Client: The target is a DUF924 domain-containing protein from Pseudomonadota.

Target sequence: MTDSRIAEVIDYWRPVVAKRLWMEADPAFDRDFRQRFLGLHMEAAARRCDGWMETAGGALALMVLLDQFPRNAFRGTAHMYATDGMALMHAREAERRGYMEQVEPGFRMFFVYPFAHSENLADLERAVSLAARIGDEWARRVGGHRDTIRRFGRFPRRNRLLGRESTSGERAFLARVP

Starting minibinder: NEDVEEFLANIEDMDPEEIEESLRRILERNGKKYTEEEAKRLVRMAVHFRDTGEEDFFYADLIEFLKE

Modelled complex:
């Protein structure tokens, strides 16, 4: 029942979390992550790993493969976001099953990120609620994303990559002018 | 913080060397002492947030670092 590839993903991710590397642009890390896990990412994206949702560890591995991996492997392209919706689908089920509290504290934000990466206000409100269970600082940081979605209904910084024309209000926001 | 806001407004047009120059200028203008490793890490974080469009986390992290 347990897929050994779940442990492989988690064992890879543990030092990444310990060193806070998921928040950094590093070409060598990007190449290594892509080389090791592109195949498994494609399997997850094809819905062949949904059974991993039977455990908190399996769900965490799916968050890594569907939400985090593309941001490294497809950096600077619209494909970074391509599996965000699927990650969010699994994150909603993970929340329903209480998985966030079942993993090591350092892994917990990875259950929140799929909500925080949504362009739907209800999902961002949920992200803030989940982040608050980890700590007030995280709730404040996710609150910034929530405020952007409340104001514009989308993330304006994604417009260029997604081929979306910015409104005048979004251009003013992106320029940070009075 | 006006320096940080201006940096973020321009970050999409900067290469990593320009990002580093701007970040070091911000740190120095704010009287923040830093190691080379700290500066290089901030550059990598800024590039990551530029590339992903998720700079709101970076803004908070930079403000926190300036307060230390």
């Amino acid at each position: 029942m347990t897929d050994s590839r779940i442990a492989e993903v988690i064992d890879y991710w543990r030092p990444v979390v310990a060193k806070r590397l998921w928040m950094e642009a590093d070409p060598a890390f990007d190449r290594d992550f892509r080389q090791r896990f592109l195949g498994l990412h494609m399997e997850a994206a094809a819905r062949r790993c949904d059974g991993w949702m039977e455990t908190a560890g399996g769900a965490l591995a799916l968050m890594v493969l569907l939400d985090q991996f593309p941001r490294n492997a497809f950096r600077g392209t619209a494909h970074m976001y391509a599996t965000d919706g699927m990650a969010l689908m699994h994150a909603r089920e993970a929340e329903r099953r209480g998985y966030m509290e079942q993993v090591e504290p350092g892994f917990r934000m990875f259950f929140v990120y799929p909500f925080a990466h949504s362009e739907n206000l209800a999902d961002l409100e949920r992200a803030v609620s989940l982040a608050a269970r980890i700590g007030d600082e995280w709730a404040r940081r996710v609150g910034g994303h929530r405020d952007t979605i409340r104001r514009f209904g989308r993330f304006p910084r994604r417009n260029r990559l997604l081929g979306r024309e910015s409104t005048s209000g979004e251009r003013a926001f992106l320029a940070r002018v009075p | 913080n006006e320096d940080v806001e201006e940096f973020l407004a321009n970050i999409e047009d900067m290469d990593p060397e320009e990002i580093e120059e701007s970040l070091r200028r911000i740190l120095e203008r704010n009287g923040k002492k830093y190691t080379e490793e700290e500066a290089k890490r901030l550059v990598r974080m800024a590039v990551h947030f530029r590339d992903t469009g998720e700079e709101d986390f970076f803004y908070a992290d930079l403000i926190e670092f300036l307060k230390e």

Consultant: The structures and binding effects here are all model predictions, so experiments could show something different.

Client: The first design is H48→N + Y59→K. The binder's H48 lies against target M23, E24 and A25 and hydrogen-bonds to R75 and the W22 backbone. Binder Y59 has no lasting contact. What happens?

Consultant: Predicted binding is essentially unchanged, so the start remains the baseline. N48 keeps the hydrogen bond to target R75 and moves its backbone bond to M23, suggesting that a small amide can stand in for histidine. K59 stays clear of the target.

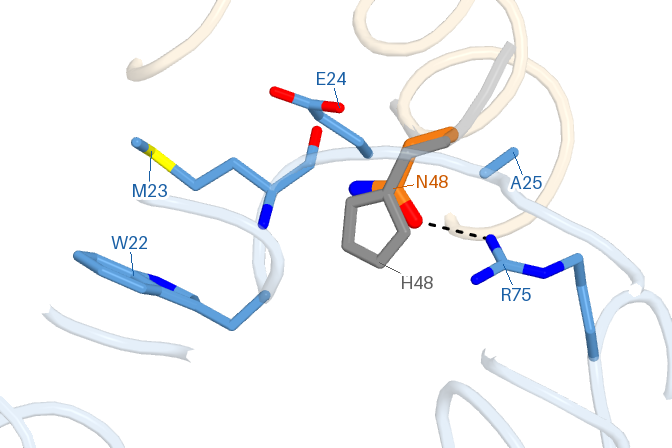
H48→N beside target W22, M23, E24, A25 and R75, with the old side chain gray, the new one orange and target residues blue. The close-ups each come from a single predicted structure, whose polar contacts are dashed; only those that persist from model to model count as bonds in the text.

Client: What about D51→F + E55→G? D51 forms a salt bridge with target R75, and E55 with target R157 and R176.

Consultant: That is a large predicted loss, with no reliable bound structure. Both mutations remove acids facing arginines, a plausible cause, though their effects cannot be separated.

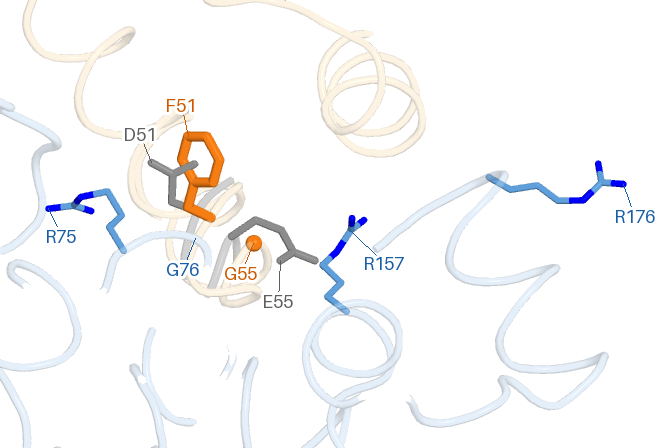
D51→F + E55→G with target R75, G76, R157 and R176.

Client: Next is R44→Q + H48→Q + E64→D. R44 pairs with target E24 and bonds backbone to backbone with A25. H48 sits by the target's W22–A25 stretch, and E64 has no regular partner.

Consultant: This is predicted to weaken binding sharply, and its placement is uncertain. Glutamine lacks R44's charge and may fit position 48 poorly, so two anchors on the binder's third helix could be disturbed together.

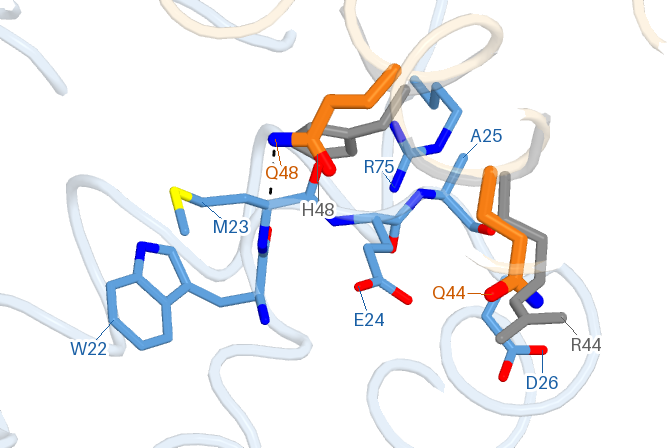
H48→Q and R44→Q near target W22 through D26 and R75.

Client: And E12→R + R41→L + D51→M? E12 pairs with target R157 and R160, D51 with target R75, and R41 with target E24, although R20 is close by.

Consultant: It is a far poorer predicted binder, with no dependable pose. Every mutation removes a charge pairing, and the new arginine at 12 would face target arginines, probably adding repulsion.

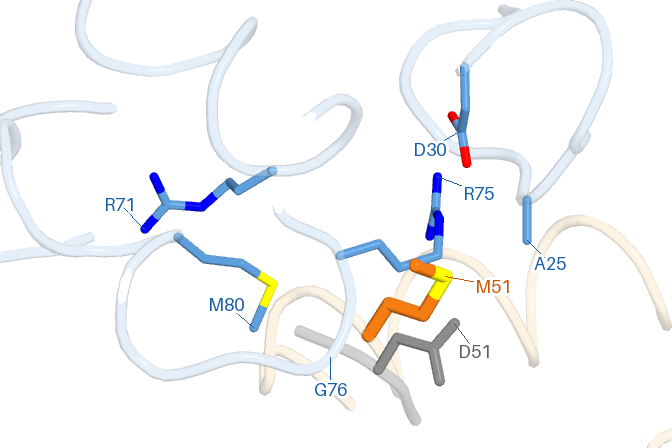
D51→M, laid onto the earlier design's pose, among target A25, D30, R71, R75, G76 and M80.

Client: How does E5→Y + L8→Q + H48→F fare? E5 grazes target R176, L8 has a backbone hydrogen bond to target R157, and H48 bonds to target W22 and R75.

Consultant: It gives a predicted loss. Y5 and Q8 both reach target R176. F48 rests against target M23–A25, R71 and R75 but cannot make histidine's hydrogen bonds, and binder D51 loses its salt bridge. The extra surface contact may not repay those polar losses.

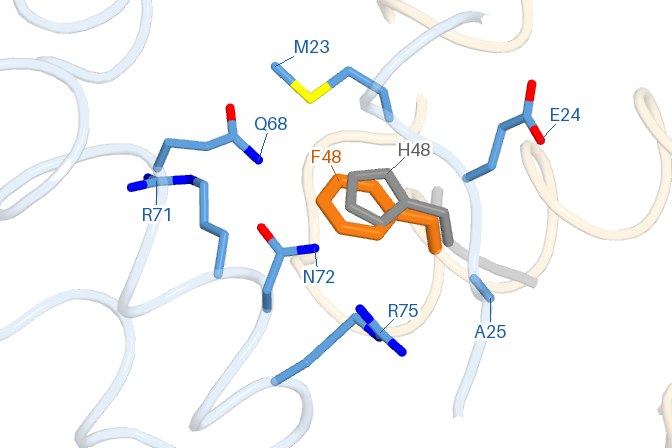
H48→F with target M23, E24, A25, Q68, R71, N72 and R75.

Client: Take E12→N + A60→F. E12 has its salt bridges to target R157 and R160, and A60 touches target R141.

Consultant: Predicted binding stays about level. N12 only brushes those arginines, while F60 lies along target R140 and R141, and binder E64 gains a salt bridge to R141. Either the changes offset each other or E12's pairings matter little.

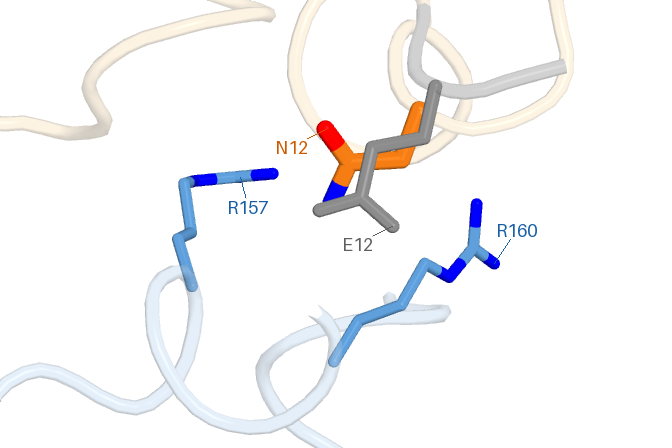
E12→N beside target R157 and R160.

Client: Now E5→D + L8→V + R41→E. E5 is at the edge of target R176, L8's backbone bonds to target R157, and R41 pairs with target E24.

Consultant: The predicted loss is large, and no convincing complex emerges. My main suspect is the reversal at 41, which would turn attraction to target E24 into repulsion, but it is not tested alone.

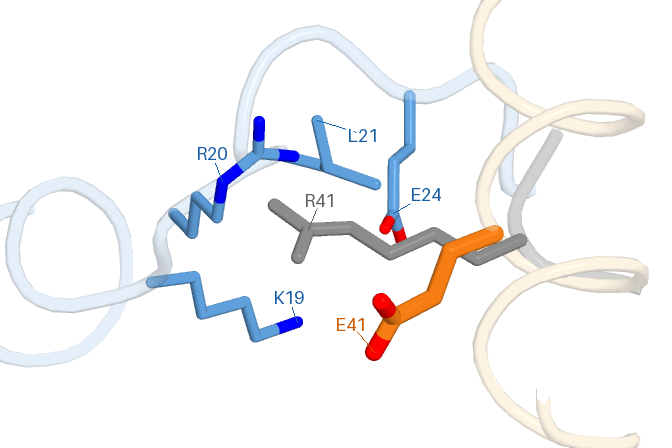
R41→E near target K19, R20, L21 and E24.

Client: What of H48→L + T52→W? H48 hydrogen-bonds to target W22 and R75, while T52 touches target R71 and bonds through its backbone to Y81.

Consultant: Binding is predicted to weaken greatly, leaving the pose unresolved. Leucine's side chain offers no hydrogen bonds, and tryptophan may be too bulky for the space threonine fills.

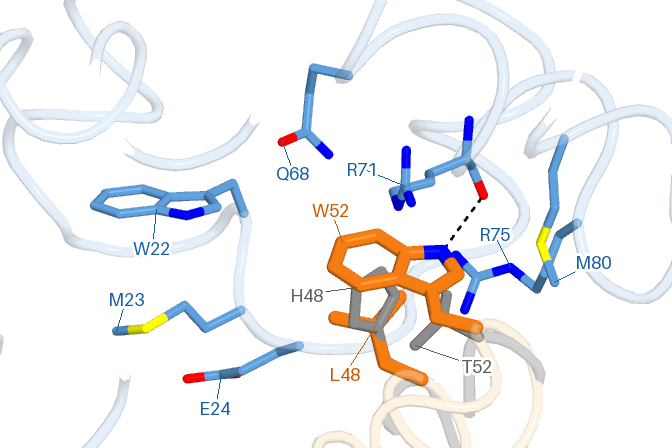
H48→L + T52→W with target W22, M23, E24, Q68, R71, R75 and M80.

Client: Then E5→D + H48→N? Again, E5 hardly reaches target R176, and H48 bonds to target W22 and R75.

Consultant: This is a predicted gain and becomes the baseline. D5 forms a salt bridge with target R176, N48 bonds to target R75 and the M23 backbone, and binder F57 picks up target W138. Since H48→N was neutral alongside Y59→K, the new bridge is an appealing explanation, though neither mutation is isolated.

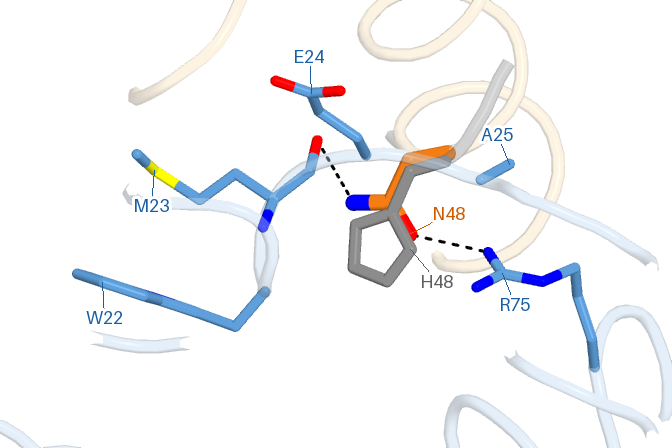
H48→N against target W22, M23, E24, A25 and R75.

Client: From there, consider E12→F + R44→S + N48→E. E12 pairs with target R157 and R160, R44 with target E24, and N48 bonds to target M23 and R75.

Consultant: Predicted binding falls steeply, with no trustworthy pose. Losing R44's positive charge while adding an acid at 48 probably suits target E24 badly, and E12's pairings go too.

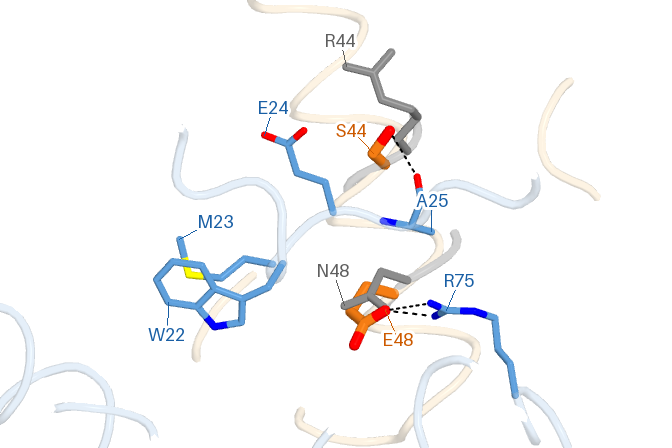
N48→E and R44→S beside target W22 through A25 and R75.

Client: How about P16→E + E55→L + Y59→E? In this baseline, neither P16 nor E55 holds a contact, and Y59 just skims target R176.

Consultant: There is no clear predicted change, so the baseline stands. L55 nestles against target Y113, A116, H117 and H145, E59 pairs with target R176, and E16 stays unengaged. Binder R41 and T52 lose hydrogen bonds involving backbone atoms, which may cancel the additions.

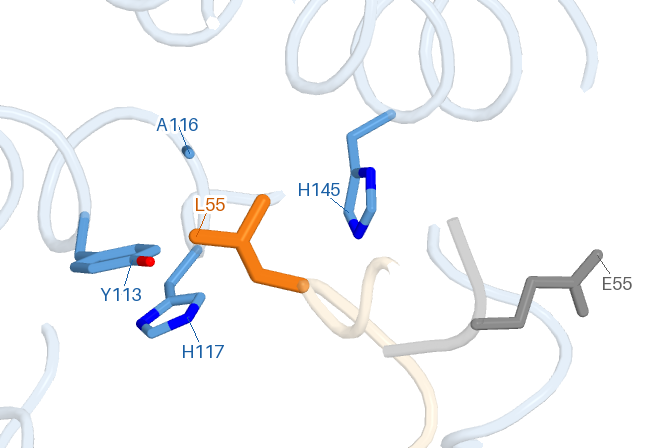
E55→L, with the old binder laid onto the new pose, among target Y113, A116, H117 and H145.

Client: Next comes D5→G + D13→F + D51→N. These aspartates pair with target R176, R160 and R75, respectively.

Consultant: The result is a much poorer predicted binder that cannot be placed with confidence. Stripping acids from an arginine-rich interface is the likely problem, and glycine may also loosen the binder's first helix.

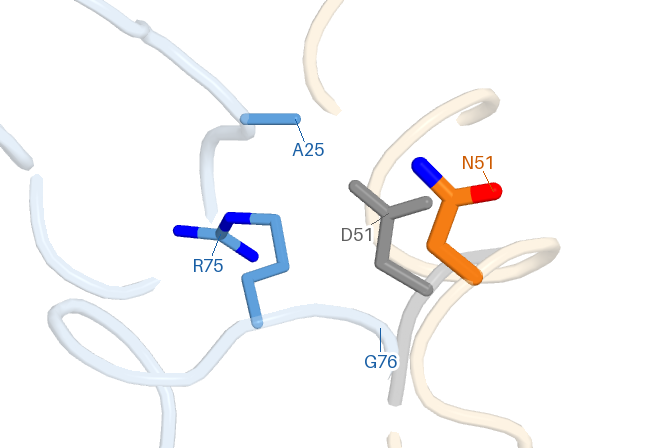
D51→N near target A25, R75 and G76.

Client: And L8→I + E55→N? L8 now rests on target R176, while E55 has no settled partner.

Consultant: Predicted binding is much the same. I8 makes only glancing contact with target R157, as N55 does with target H145. Neither seems to add anything substantial, and the baseline is kept.

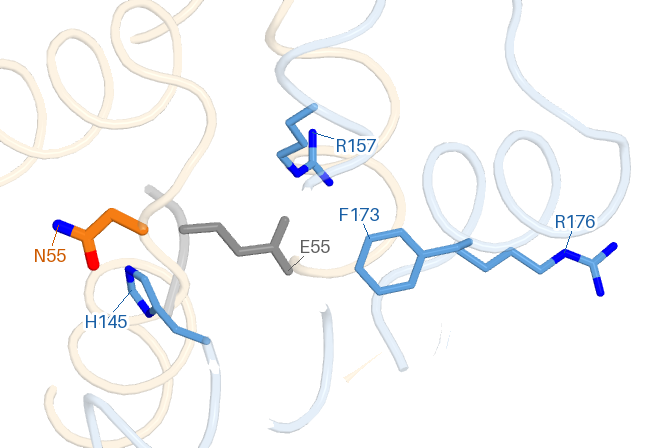
E55→N with target H145, R157, F173 and R176.

Client: What follows from R44→P + T52→A + E55→R? R44 holds target E24 and A25, T52 meets target M80 and Y81, and E55 is free.

Consultant: A large predicted loss, without a credible pose. Proline removes the salt bridge at 44 and may kink the binder's third helix. That could be enough, so this says little about the other mutations.

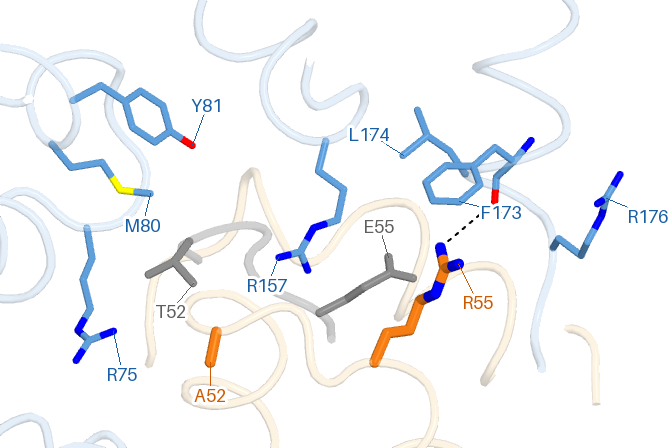
E55→R and T52→A with target R75, M80, Y81, R157, F173, L174 and R176.

Client: Consider L8→I + Y59→E + E64→D. L8 leans on target R176, Y59 scarcely reaches it, and E64 has no consistent contact.

Consultant: The combination is predicted to strengthen binding and is the new baseline. I8 stays on target R176, E59 forms a salt bridge with it, and D64 pairs with target R141 despite the like charge of nearby E137. Better charge matching is a plausible reason. Each mutation has also appeared in a design without a gain, so none earns sole credit.

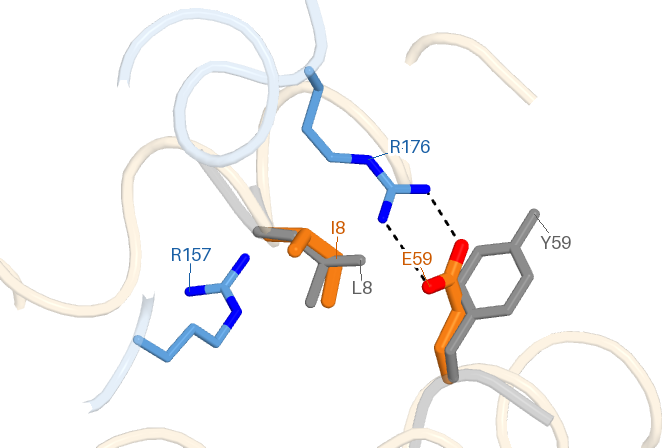
L8→I and Y59→E beside target R157 and R176.

Client: What about N48→D + E54→M? N48 bonds to target R75 and the M23 backbone. E54 pairs with target R71 and R158 and hydrogen-bonds to H117.

Consultant: That design is a poorer predicted binder. D48 gains a salt bridge to target R75 but gives up the M23 bond, since aspartate lacks asparagine's donor group. M54 merely touches target H145. The lost polar links probably outweigh the new one.

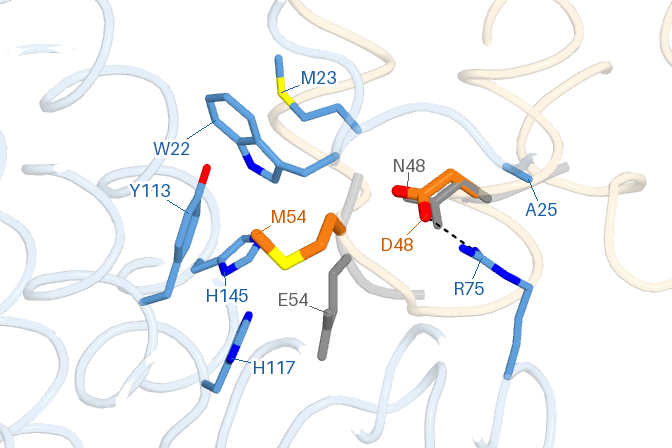
N48→D + E54→M with target W22, M23, A25, R75, Y113, H117 and H145.

Client: Now R41→E + F57→L. R41 pairs with target E24, and F57 sits against target Y113, W138 and R141.

Consultant: It is predicted to weaken binding severely. E41 faces the like charge of target E24, while L57 keeps only target R141 and loses the aromatic neighbors. Both mutations could contribute, and the earlier design carrying R41→E also fared badly.

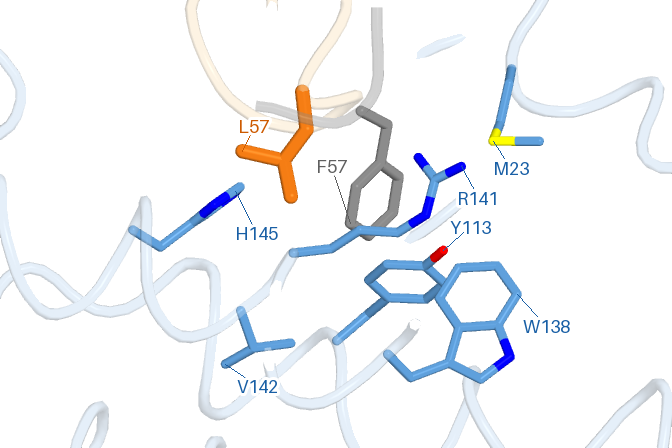
F57→L among target M23, Y113, W138, R141, V142 and H145.

Client: And E55→K + A60→V? E55 still lacks a stable partner, and A60 only lightly touches target R141.

Consultant: This is a better predicted binder, and both mutations carry forward. K55 hydrogen-bonds to target Q68 and the W22 backbone, lies along R71, and bonds through its own backbone to H117. V60 rests on target R141, and binder D51 regains its bridge to R75. Lysine's reach and donor group may suit this polar recess, though valine could share the credit.

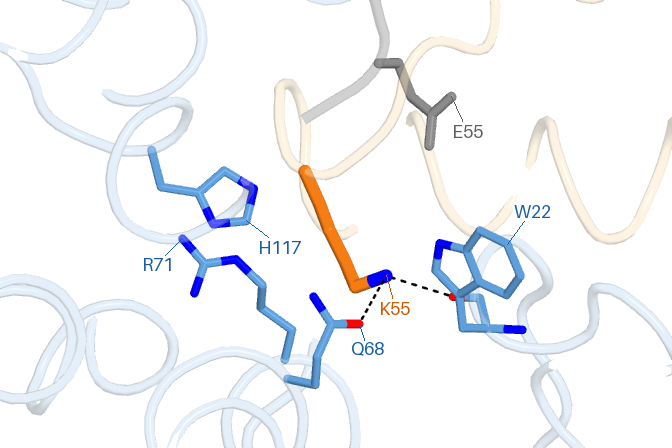
E55→K, with the old binder laid onto the new pose, beside target W22, Q68, R71 and H117.

Client: Which design is best overall?

Consultant: That last one, a far better predicted binder than the start, with a confidently modelled interface. It carries E5→D + L8→I + H48→N + E55→K + Y59→E + A60→V + E64→D.

Final sequence: NEDVDEFIANIEDMDPEEIEESLRRILERNGKKYTEEEAKRLVRMAVNFRDTGEKDFFEVDLIDFLKE

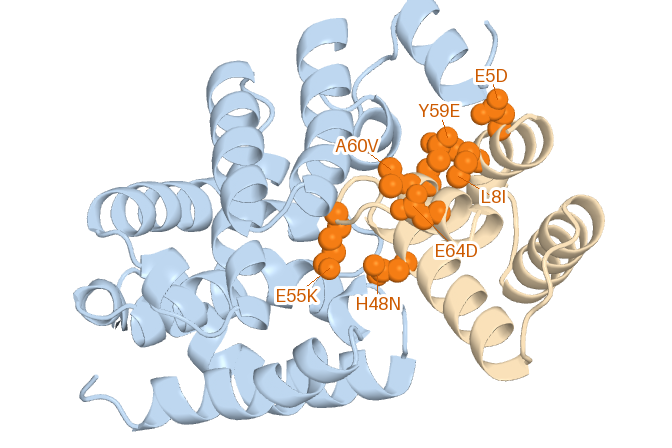
The whole final complex, with the target pale blue, the binder pale orange and side chains that differ from the start as orange spheres.

Client: So what does this target want from a binder?

Consultant: The predictions favor acids facing its arginines: binder D5 and E59 at target R176, D51 at R75, D61 at R141, and D64 at R140 and R141. Binder E12 pairs with target R157 but seems more negotiable. Target E24 calls for the opposite charge, supplied by binder R41 and R44.

At binder position 48, they favor asparagine or histidine, able to bond to both the target backbone and R75. The binder's loop pairs lysine at 55, reaching target W22 and Q68, with an aromatic F57 against target Y113, W138, V142 and H145. Modest side chains complete the fit: binder I8, T52 and V60 on target R176, M80 and R141.

They disfavor designs that remove D51 or either arginine facing target E24, put a hydrophobic or acidic residue at 48, shrink F57, or insert proline into the third helix. Because the mutations come in groups, these are patterns across designs, and each position's own share remains uncertain.